# Substitutions in an antibody Fv directed at a Haloprofundus protein

The target is an MmcQ/YjbR family DNA-binding protein from Haloprofundus.

Target sequence: MVYPSAERSGRLSEAFENLVLSWPGVRISHRNGYATYCVGDRPFAVVDGMRLALTDLTSEAREALEKEWFADPFRGETGIVETWATVCISPDELESLLPFVRRSYEMARGVEW

Starting Fv, with the heavy and light chains each numbered sequentially: VH: DVQLQESGPGLVKPSQSLSLTCTVTGYSITSGLFWNWIRQFPGNKLEWMGYISYSGSTSYNPSLKSRISITRDTSKNQFFLQLNSVTTEDTATYYCAILGSRPNYWGQGTLVTVSA VL: DIVLTQSPTIMSVSPGEKVTLTCSASSSVNNNLLYWYQQKPGSSPKVWIYSTSNLASGVPARFSGSGSGTSYSLTISSMEAEDAASYFCLQTEDLPRTFGGGTKLELK

The two are predicted to dock like this:
Amino acid sequence: MVYPSAERSGRLSEAFENLVLSWPGVRISHRNGYATYCVGDRPFAVVDGMRLALTDLTSEAREALEKEWFADPFRGETGIVETWATVCISPDELESLLPFVRRSYEMARGVEW
Amino acid sequence: DVQLQESGPGLVKPSQSLSLTCTVTGYSITSGLFWNWIRQFPGNKLEWMGYISYSGSTSYNPSLKSRISITRDTSKNQFFLQLNSVTTEDTATYYCAILGSRPNYWGQGTLVTVSA
Amino acid sequence: DIVLTQSPTIMSVSPGEKVTLTCSASSSVNNNLLYWYQQKPGSSPKVWIYSTSNLASGVPARFSGSGSGTSYSLTISSMEAEDAASYFCLQTEDLPRTFGGGTKLELK
Repeated sequence: MVYPSAERSGRLSEAFENLVLSWPGVRISHRNGYATYCVGDRPFAVVDGMRLALTDLTSEAREALEKEWFADPFRGETGIVETWATVCISPDELESLLPFVRRSYEMARGVEW
Repeated sequence: DVQLQESGPGLVKPSQSLSLTCTVTGYSITSGLFWNWIRQFPGNKLEWMGYISYSGSTSYNPSLKSRISITRDTSKNQFFLQLNSVTTEDTATYYCAILGSRPNYWGQGTLVTVSA
Repeated sequence: DIVLTQSPTIMSVSPGEKVTLTCSASSSVNNNLLYWYQQKPGSSPKVWIYSTSNLASGVPARFSGSGSGTSYSLTISSMEAEDAASYFCLQTEDLPRTFGGGTKLELK
């Protein structure tokens, strides 16, 4: 199922799609009510409201992210995912996270740095 | 360790321009984040004035849009505030800051008094 | 613009008492992008609570935050002398970014 772009409740999701949807192999699926961004079968990001979770960061990239942003485990409806790094961010600031989004994407795609 | 420090004249005459510099050390202003100017009036009210992003994009408070300009010199790792046509109502402490991010980095603030 | 209203402007509280500071928004704010700042005299503001309820590093556990939509609060379970300061809410969901007018918390 393809989620429609929704101005009212999906401002961050729309901005995130515009940022990454052209990247090779990116597709969107919906899991437990969250927009999940994948390359192949591996997720690299989840967007829910104004939360962006990066799901495939190395420990080093996560530490670098945490120096610049409040980044917390993902608190989902089925529990806490400790390995995901969740940042709350407005759409106008989203591009500042691009280096970390790309690292999660490349890790999920199997490209090493 | 990231540090921000404001500098500039503390006294400006009405109708002139207020110009301030924020010098950033410990982090390159082109590497990330959004670099804000915020002022605090007598009586403690805070007003977001605008930002310049790591990529050089700007956004300004509409209340100031015709009078404000935020620029940068990436070679000196500095960003600047210019506020034109000031009045005594522009008397405030001016801060440069990173807002809402994990680093709790505000400059110490500089008082600018607008007086004849 | 989203207007954040904090009342009262000044609040005096005895040591050990529970404190609740309020921040009301003129329109709905995503609670992930609602912050509280603490400012002591002579110092710049410091982020104290982020995303409505998460304590910034070094903030004592007696502080908590809650809220959604247009109604937000910061609570101190037991007032201590070091908590005397001004507290401001901030929203970053929309441009312009807006602060509440602040509440000065004094020790009685």

All structures and binding outcomes here are computed predictions, with no measurements behind them.

## 1. Light T92D

The light T92D variant, modelled in complex with the target, is seemingly a far weaker binder than the starting design. Light Thr92, in CDR-L3, only grazes target Ser90, and with aspartate there the complex cannot be placed reliably. A charge may be hard to accommodate at this position, although no contacts are available to show it. Threonine stays.

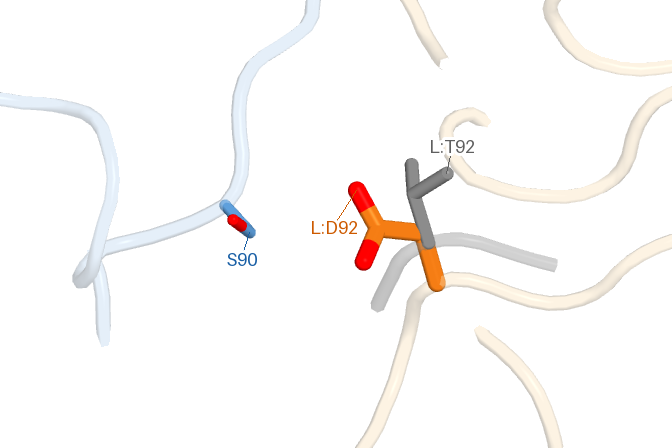
Light T92D beside target Ser90, with the old side chain gray, the new one orange and the target blue. The close-ups each come from a single predicted structure, whose polar contacts are dashed; only those that persist from model to model count as bonds in the text.

## 2. Heavy F34N

With heavy F34N in place, the binder is predicted to roughly match the starting design. Heavy Phe34, in CDR-H1, rests against target Glu93 and Ser96, whereas asparagine hydrogen-bonds to Ser96. Hydrogen bonds to target Glu95 and Ser90 appear elsewhere, and light Asn32 leaves target Arg51. The polar gains plausibly offset the lost packing, and the substitution is not kept.

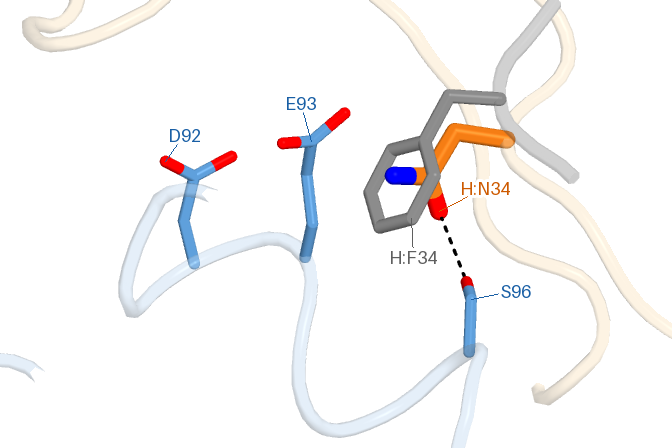
Heavy F34N with target Asp92, Glu93 and Ser96.

## 3. Light N30T

Given light N30T, the binder is expected to engage the target less readily than the starting design. Both side chains at this CDR-L1 position lie against target Met50. However, light Glu93 loses its own contact with that methionine, and heavy Arg102 its bond to the target Glu66 backbone, while heavy Ser101 gains bonds to the target backbone. The branched threonine may unsettle its surroundings, but these mixed changes give no clear cause. Asparagine stays.

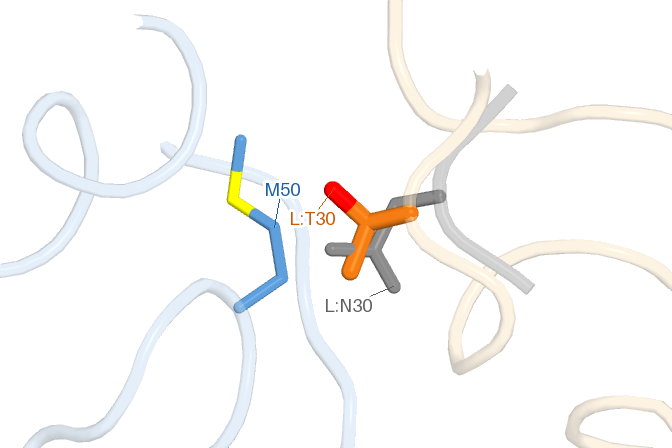
Light N30T beside target Met50.

## 4. Light S51R

Carrying light S51R, the binder is predicted to bind much like the starting design. Serine at this CDR-L2 position only brushes target Cys88; arginine lies against target Phe70 and forms a salt bridge with Asp72. Among other shifts, the neighbouring light Tyr50 loses its hydrogen bond to that aspartate, so the bridge may simply replace an existing interaction. The substitution is not kept.

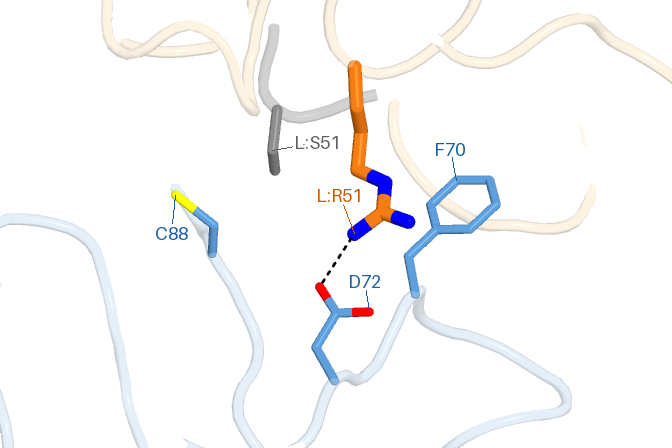
Light S51R with target Phe70, Asp72 and Cys88.

## 5. Heavy Y54F

Following heavy Y54F, the binder is expected to hold the target more tightly than the starting design does. Removing the hydroxyl from this CDR-H2 ring costs a hydrogen bond to the target Glu95 backbone but preserves packing against Glu95 and Ser96. The backbone of heavy Leu33 also gains a hydrogen bond to target Ser96. A hydroxyl must shed water to enter an interface, and its bond here may not repay that cost. This becomes the best design so far.

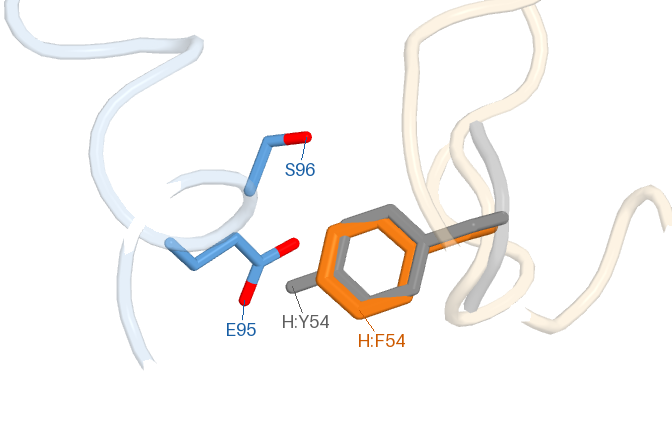
Heavy Y54F with target Glu95 and Ser96.

## 6. Heavy Y51F

Modelled with the target, the heavy Y51F variant seems no different as a binder from the best design so far. Heavy Tyr51, in CDR-H2, hydrogen-bonds to target Asp92, which phenylalanine scarcely reaches. That bond appears to add little, perhaps because light Arg97 already pairs with the same carboxylate. Tyrosine stays.

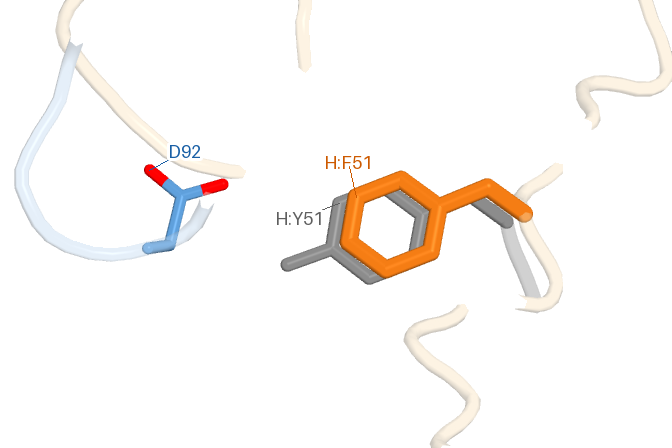
Heavy Y51F beside target Asp92.

## 7. Light Y50R

With light Y50R in place, predicted binding is about level with the best design so far. This framework tyrosine sits against target Phe70 and hydrogen-bonds to Asp72. Arginine covers both roles, with a salt bridge replacing the hydrogen bond. Heavy Leu33 and light Val47 lose their target contacts, however, which may cancel any benefit from the charge. The substitution is set aside.

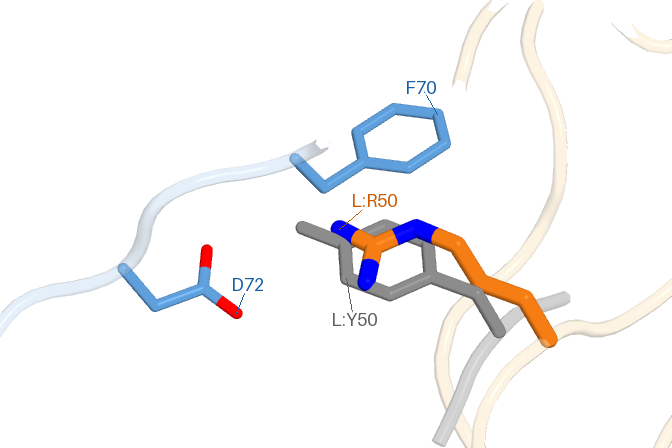
Light Y50R with target Phe70 and Asp72.

## 8. Light D94V

Given light D94V, the binder is computed to engage the target about as readily as before. Valine at this CDR-L3 position gives up a salt bridge with target Arg11, and a backbone hydrogen bond between heavy Arg102 and target Glu68 also goes. The bridge seems dispensable, possibly because light Glu93 also engages target Arg11. Aspartate stays.

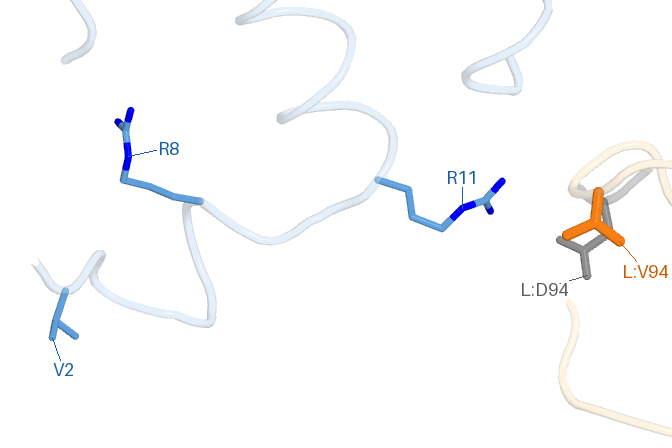
Light D94V with target Val2, Arg8 and Arg11.

## 9. Heavy L33V

Carrying heavy L33V, the binder is predicted to bind better than the best design so far. Leucine at this CDR-H1 position touches target Trp69 and bonds through its backbone to target Ser96, whereas valine makes no lasting contact.

The gains lie in CDR-H3: heavy Ser101 bonds to the target Cys88 backbone, heavy Pro103 meets target Trp69, and heavy Arg102 exchanges a backbone bond to target Glu68 for a salt bridge. Heavy Tyr27 meanwhile releases that glutamate. The shorter side chain may give CDR-H3 room to settle against the target. L33V is carried forward with Y54F.

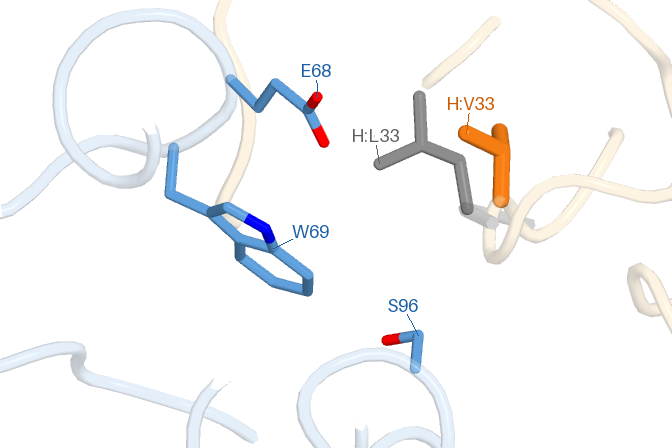
Heavy L33V with target Glu68, Trp69 and Ser96.

## 10. Heavy N104I

The modelled heavy N104I variant seems about as strong a binder as the best design so far. Asparagine at this CDR-H3 position only skims target Phe70, and isoleucine finds no stable partner, so its added hydrophobic surface apparently goes unused. Heavy Tyr27 regains its bond to target Glu68 and light Ala56 meets target Phe70, without evident benefit. Asparagine stays.

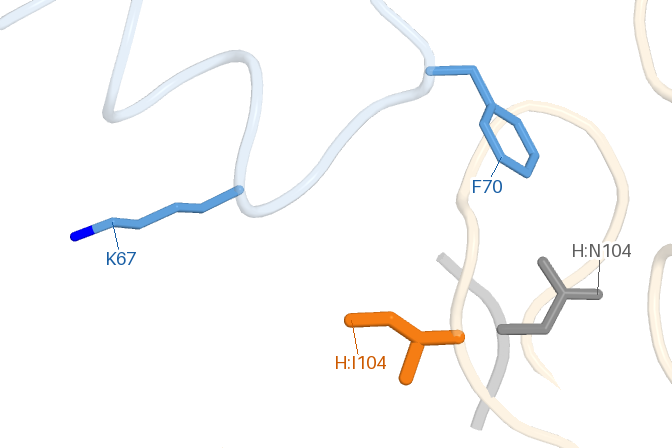
Heavy N104I with target Lys67 and Phe70.

## 11. Light Y50N

With light Y50N in place, the binder is predicted to fall far short of the best design so far. Asparagine still touches target Phe70 but loses the tyrosine's hydrogen bond to target Asp72, and a new bond from heavy Arg102 to the target Glu68 backbone does not compensate. Since arginine is tolerated here, the position probably needs a side chain long enough to cover the ring and reach the carboxylate. Tyrosine is retained.

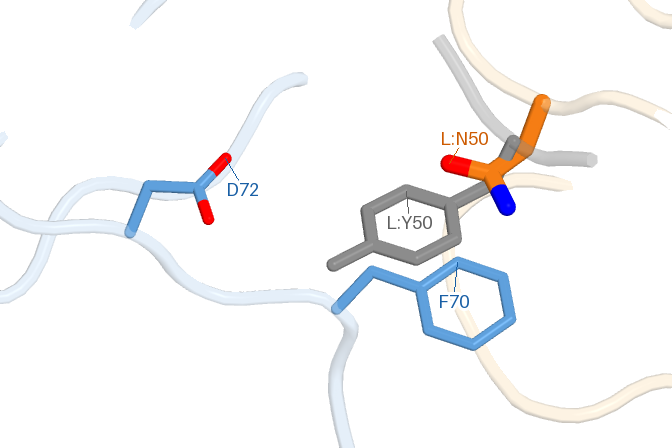
Light Y50N with target Phe70 and Asp72.

## 12. Heavy R102M

Given heavy R102M, the binder is expected to engage the target less readily than the best design so far. Heavy Arg102, in CDR-H3, forms a salt bridge with target Glu68 and lies against Trp69. Methionine touches both residues but has no charge, suggesting that packing alone cannot replace the ion pair. Arginine stays.

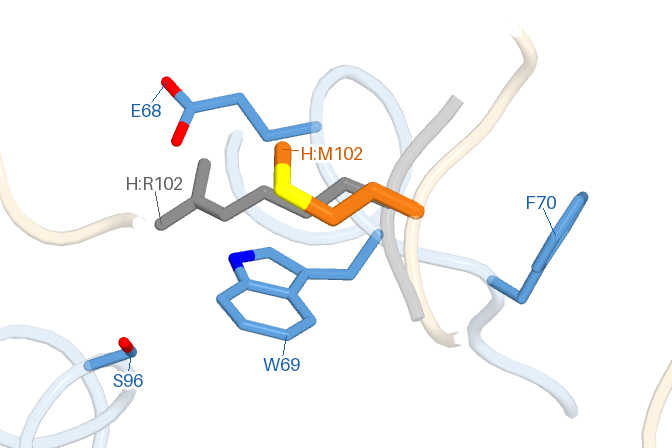
Heavy R102M with target Glu68, Trp69, Phe70 and Ser96.

## 13. Heavy S101E

Carrying heavy S101E, the binder is predicted to bind far worse than the best design so far. This CDR-H3 serine fits against target Trp69, pairs backbone to backbone with Phe70 and hydrogen-bonds to the Cys88 backbone. The variant has no reliable binding geometry, so its contacts are unknown. A longer, charged side chain probably cannot fit so close to the target's main chain. The substitution is discarded.

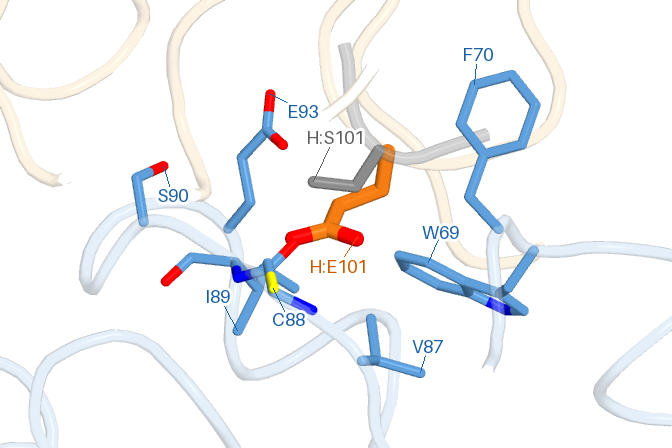
Heavy S101E laid onto the earlier design's pose, with target residues including Trp69, Phe70, Cys88 and Glu93.

## 14. Heavy G32A

Following heavy G32A, the binder is expected to hold the target about as tightly as the best design so far. The added methyl group in CDR-H1 turns a glancing approach to target Ser96 into a packing contact, and contacts with target Glu95 and Glu68 appear elsewhere. There seems to be room for alanine but little reward, and glycine stays.

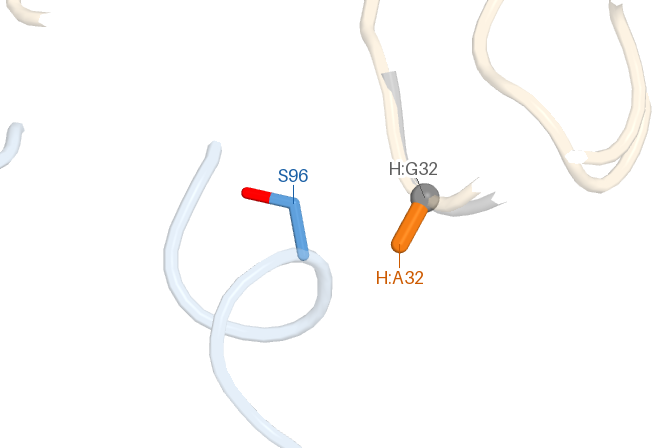
Heavy G32A beside target Ser96.

## 15. Heavy S101A

The heavy S101A variant, modelled on the target, seems to bind much as the best design so far does. Alanine keeps the contact with target Trp69 and the backbone pairing with Phe70, losing only the bond to Cys88. Set beside the glutamate result, this suggests that small size matters more here than the hydroxyl. Serine is retained.

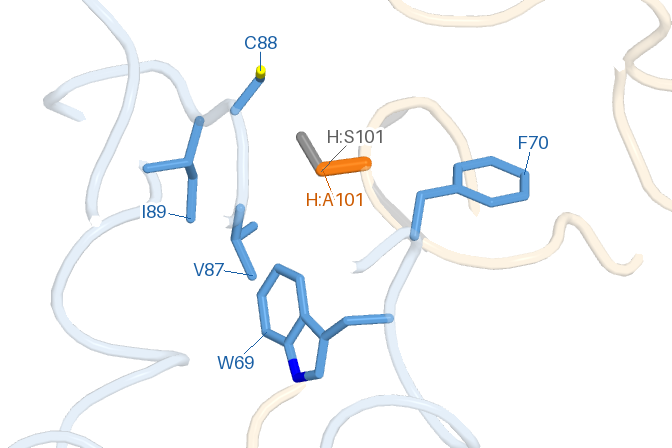
Heavy S101A with target Trp69, Phe70, Val87, Cys88 and Ile89.

## 16. Heavy R102I

With heavy R102I in place, the binder is predicted to underperform the best design so far. Isoleucine stays against target Trp69 but forfeits the salt bridge with Glu68, and new contacts from heavy Tyr27, heavy Phe34 and light Ala56 do not make up for it. Two differently shaped hydrophobic replacements now point to the value of the positive charge. Arginine stays.

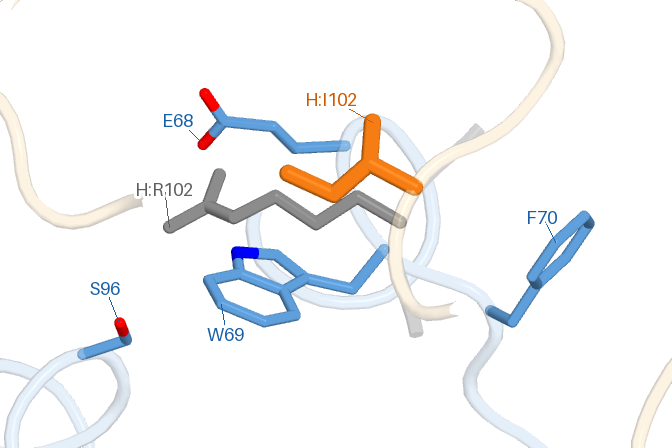
Heavy R102I with target Glu68, Trp69, Phe70 and Ser96.

## 17. Light S51D

Given light S51D, the binder is computed to engage the target less readily than the best design so far. Aspartate makes fuller contact with target Cys88 than serine does, so contacts alone do not explain the decline. Repulsion from target Asp72, which arginine can reach from this position without penalty, is a plausible cause. The substitution is dropped.

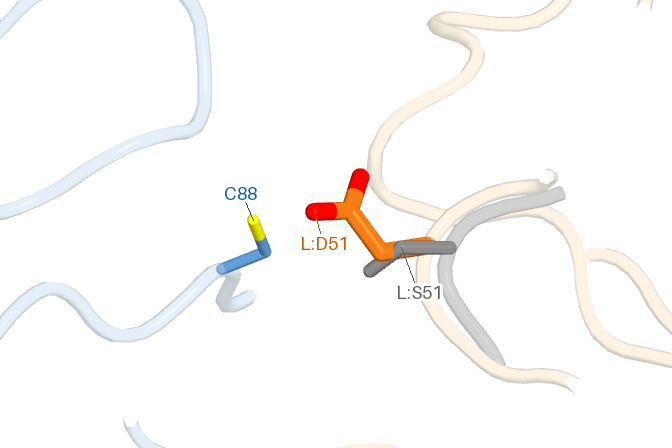
Light S51D beside target Cys88.

## 18. Light L33M

Carrying light L33M, the binder is predicted to bind much like the best design so far. Leucine and methionine at this CDR-L1 position both nestle against target Met50, Cys88, Ile89 and Ser90, suggesting that either hydrophobic shape serves. New polar contacts from light Ser28 and Glu93 to target Arg8 bring no clear gain. Leucine stays.

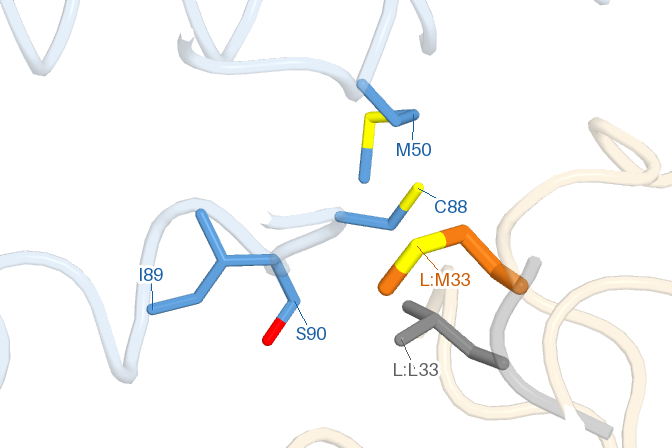
Light L33M with target Met50, Cys88, Ile89 and Ser90.

## The resulting design and what the target favors

The best design overall carries heavy L33V and Y54F, and is predicted to bind better than the starting Fv, with a confidently modelled interface.

Final sequence: VH: DVQLQESGPGLVKPSQSLSLTCTVTGYSITSGVFWNWIRQFPGNKLEWMGYISFSGSTSYNPSLKSRISITRDTSKNQFFLQLNSVTTEDTATYYCAILGSRPNYWGQGTLVTVSA VL: DIVLTQSPTIMSVSPGEKVTLTCSASSSVNNNLLYWYQQKPGSSPKVWIYSTSNLASGVPARFSGSGSGTSYSLTISSMEAEDAASYFCLQTEDLPRTFGGGTKLELK

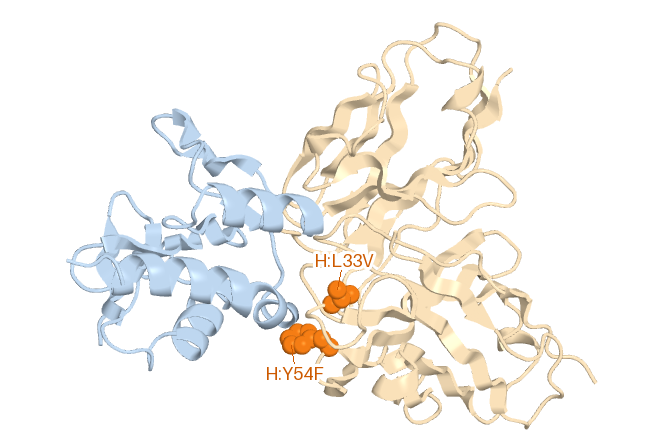
The whole final complex, with the target pale blue, the binder pale orange and the heavy L33V and Y54F side chains as orange spheres.

The predictions favor a close fit to the target stretch from Glu68 to Asp72. Heavy position 101 needs a small residue, serine or alanine, whose backbone can pair with target Phe70. Heavy 102 does best with arginine, which reaches target Glu68 while lying on Trp69. Light 50 calls for a long hydrogen-bond donor, tyrosine or arginine, spanning target Phe70 and Asp72. Valine is preferred to leucine at heavy 33, and phenylalanine to tyrosine at heavy 54, although each gives up direct contact.

Around this core, leucine or methionine at light 33 covers the patch at target Met50 and Cys88. Light Arg97 pairs with target Asp92 and Glu93, though no substitution tests its importance. The polar contacts of heavy Tyr51 and light Asp94 appear individually dispensable.

The predictions disfavor acidic residues at light 92 and heavy 101 and asparagine at light 50 most strongly. They also argue against aspartate at light 51, threonine at light 30, and exchanging the charge of heavy Arg102 for hydrophobic packing.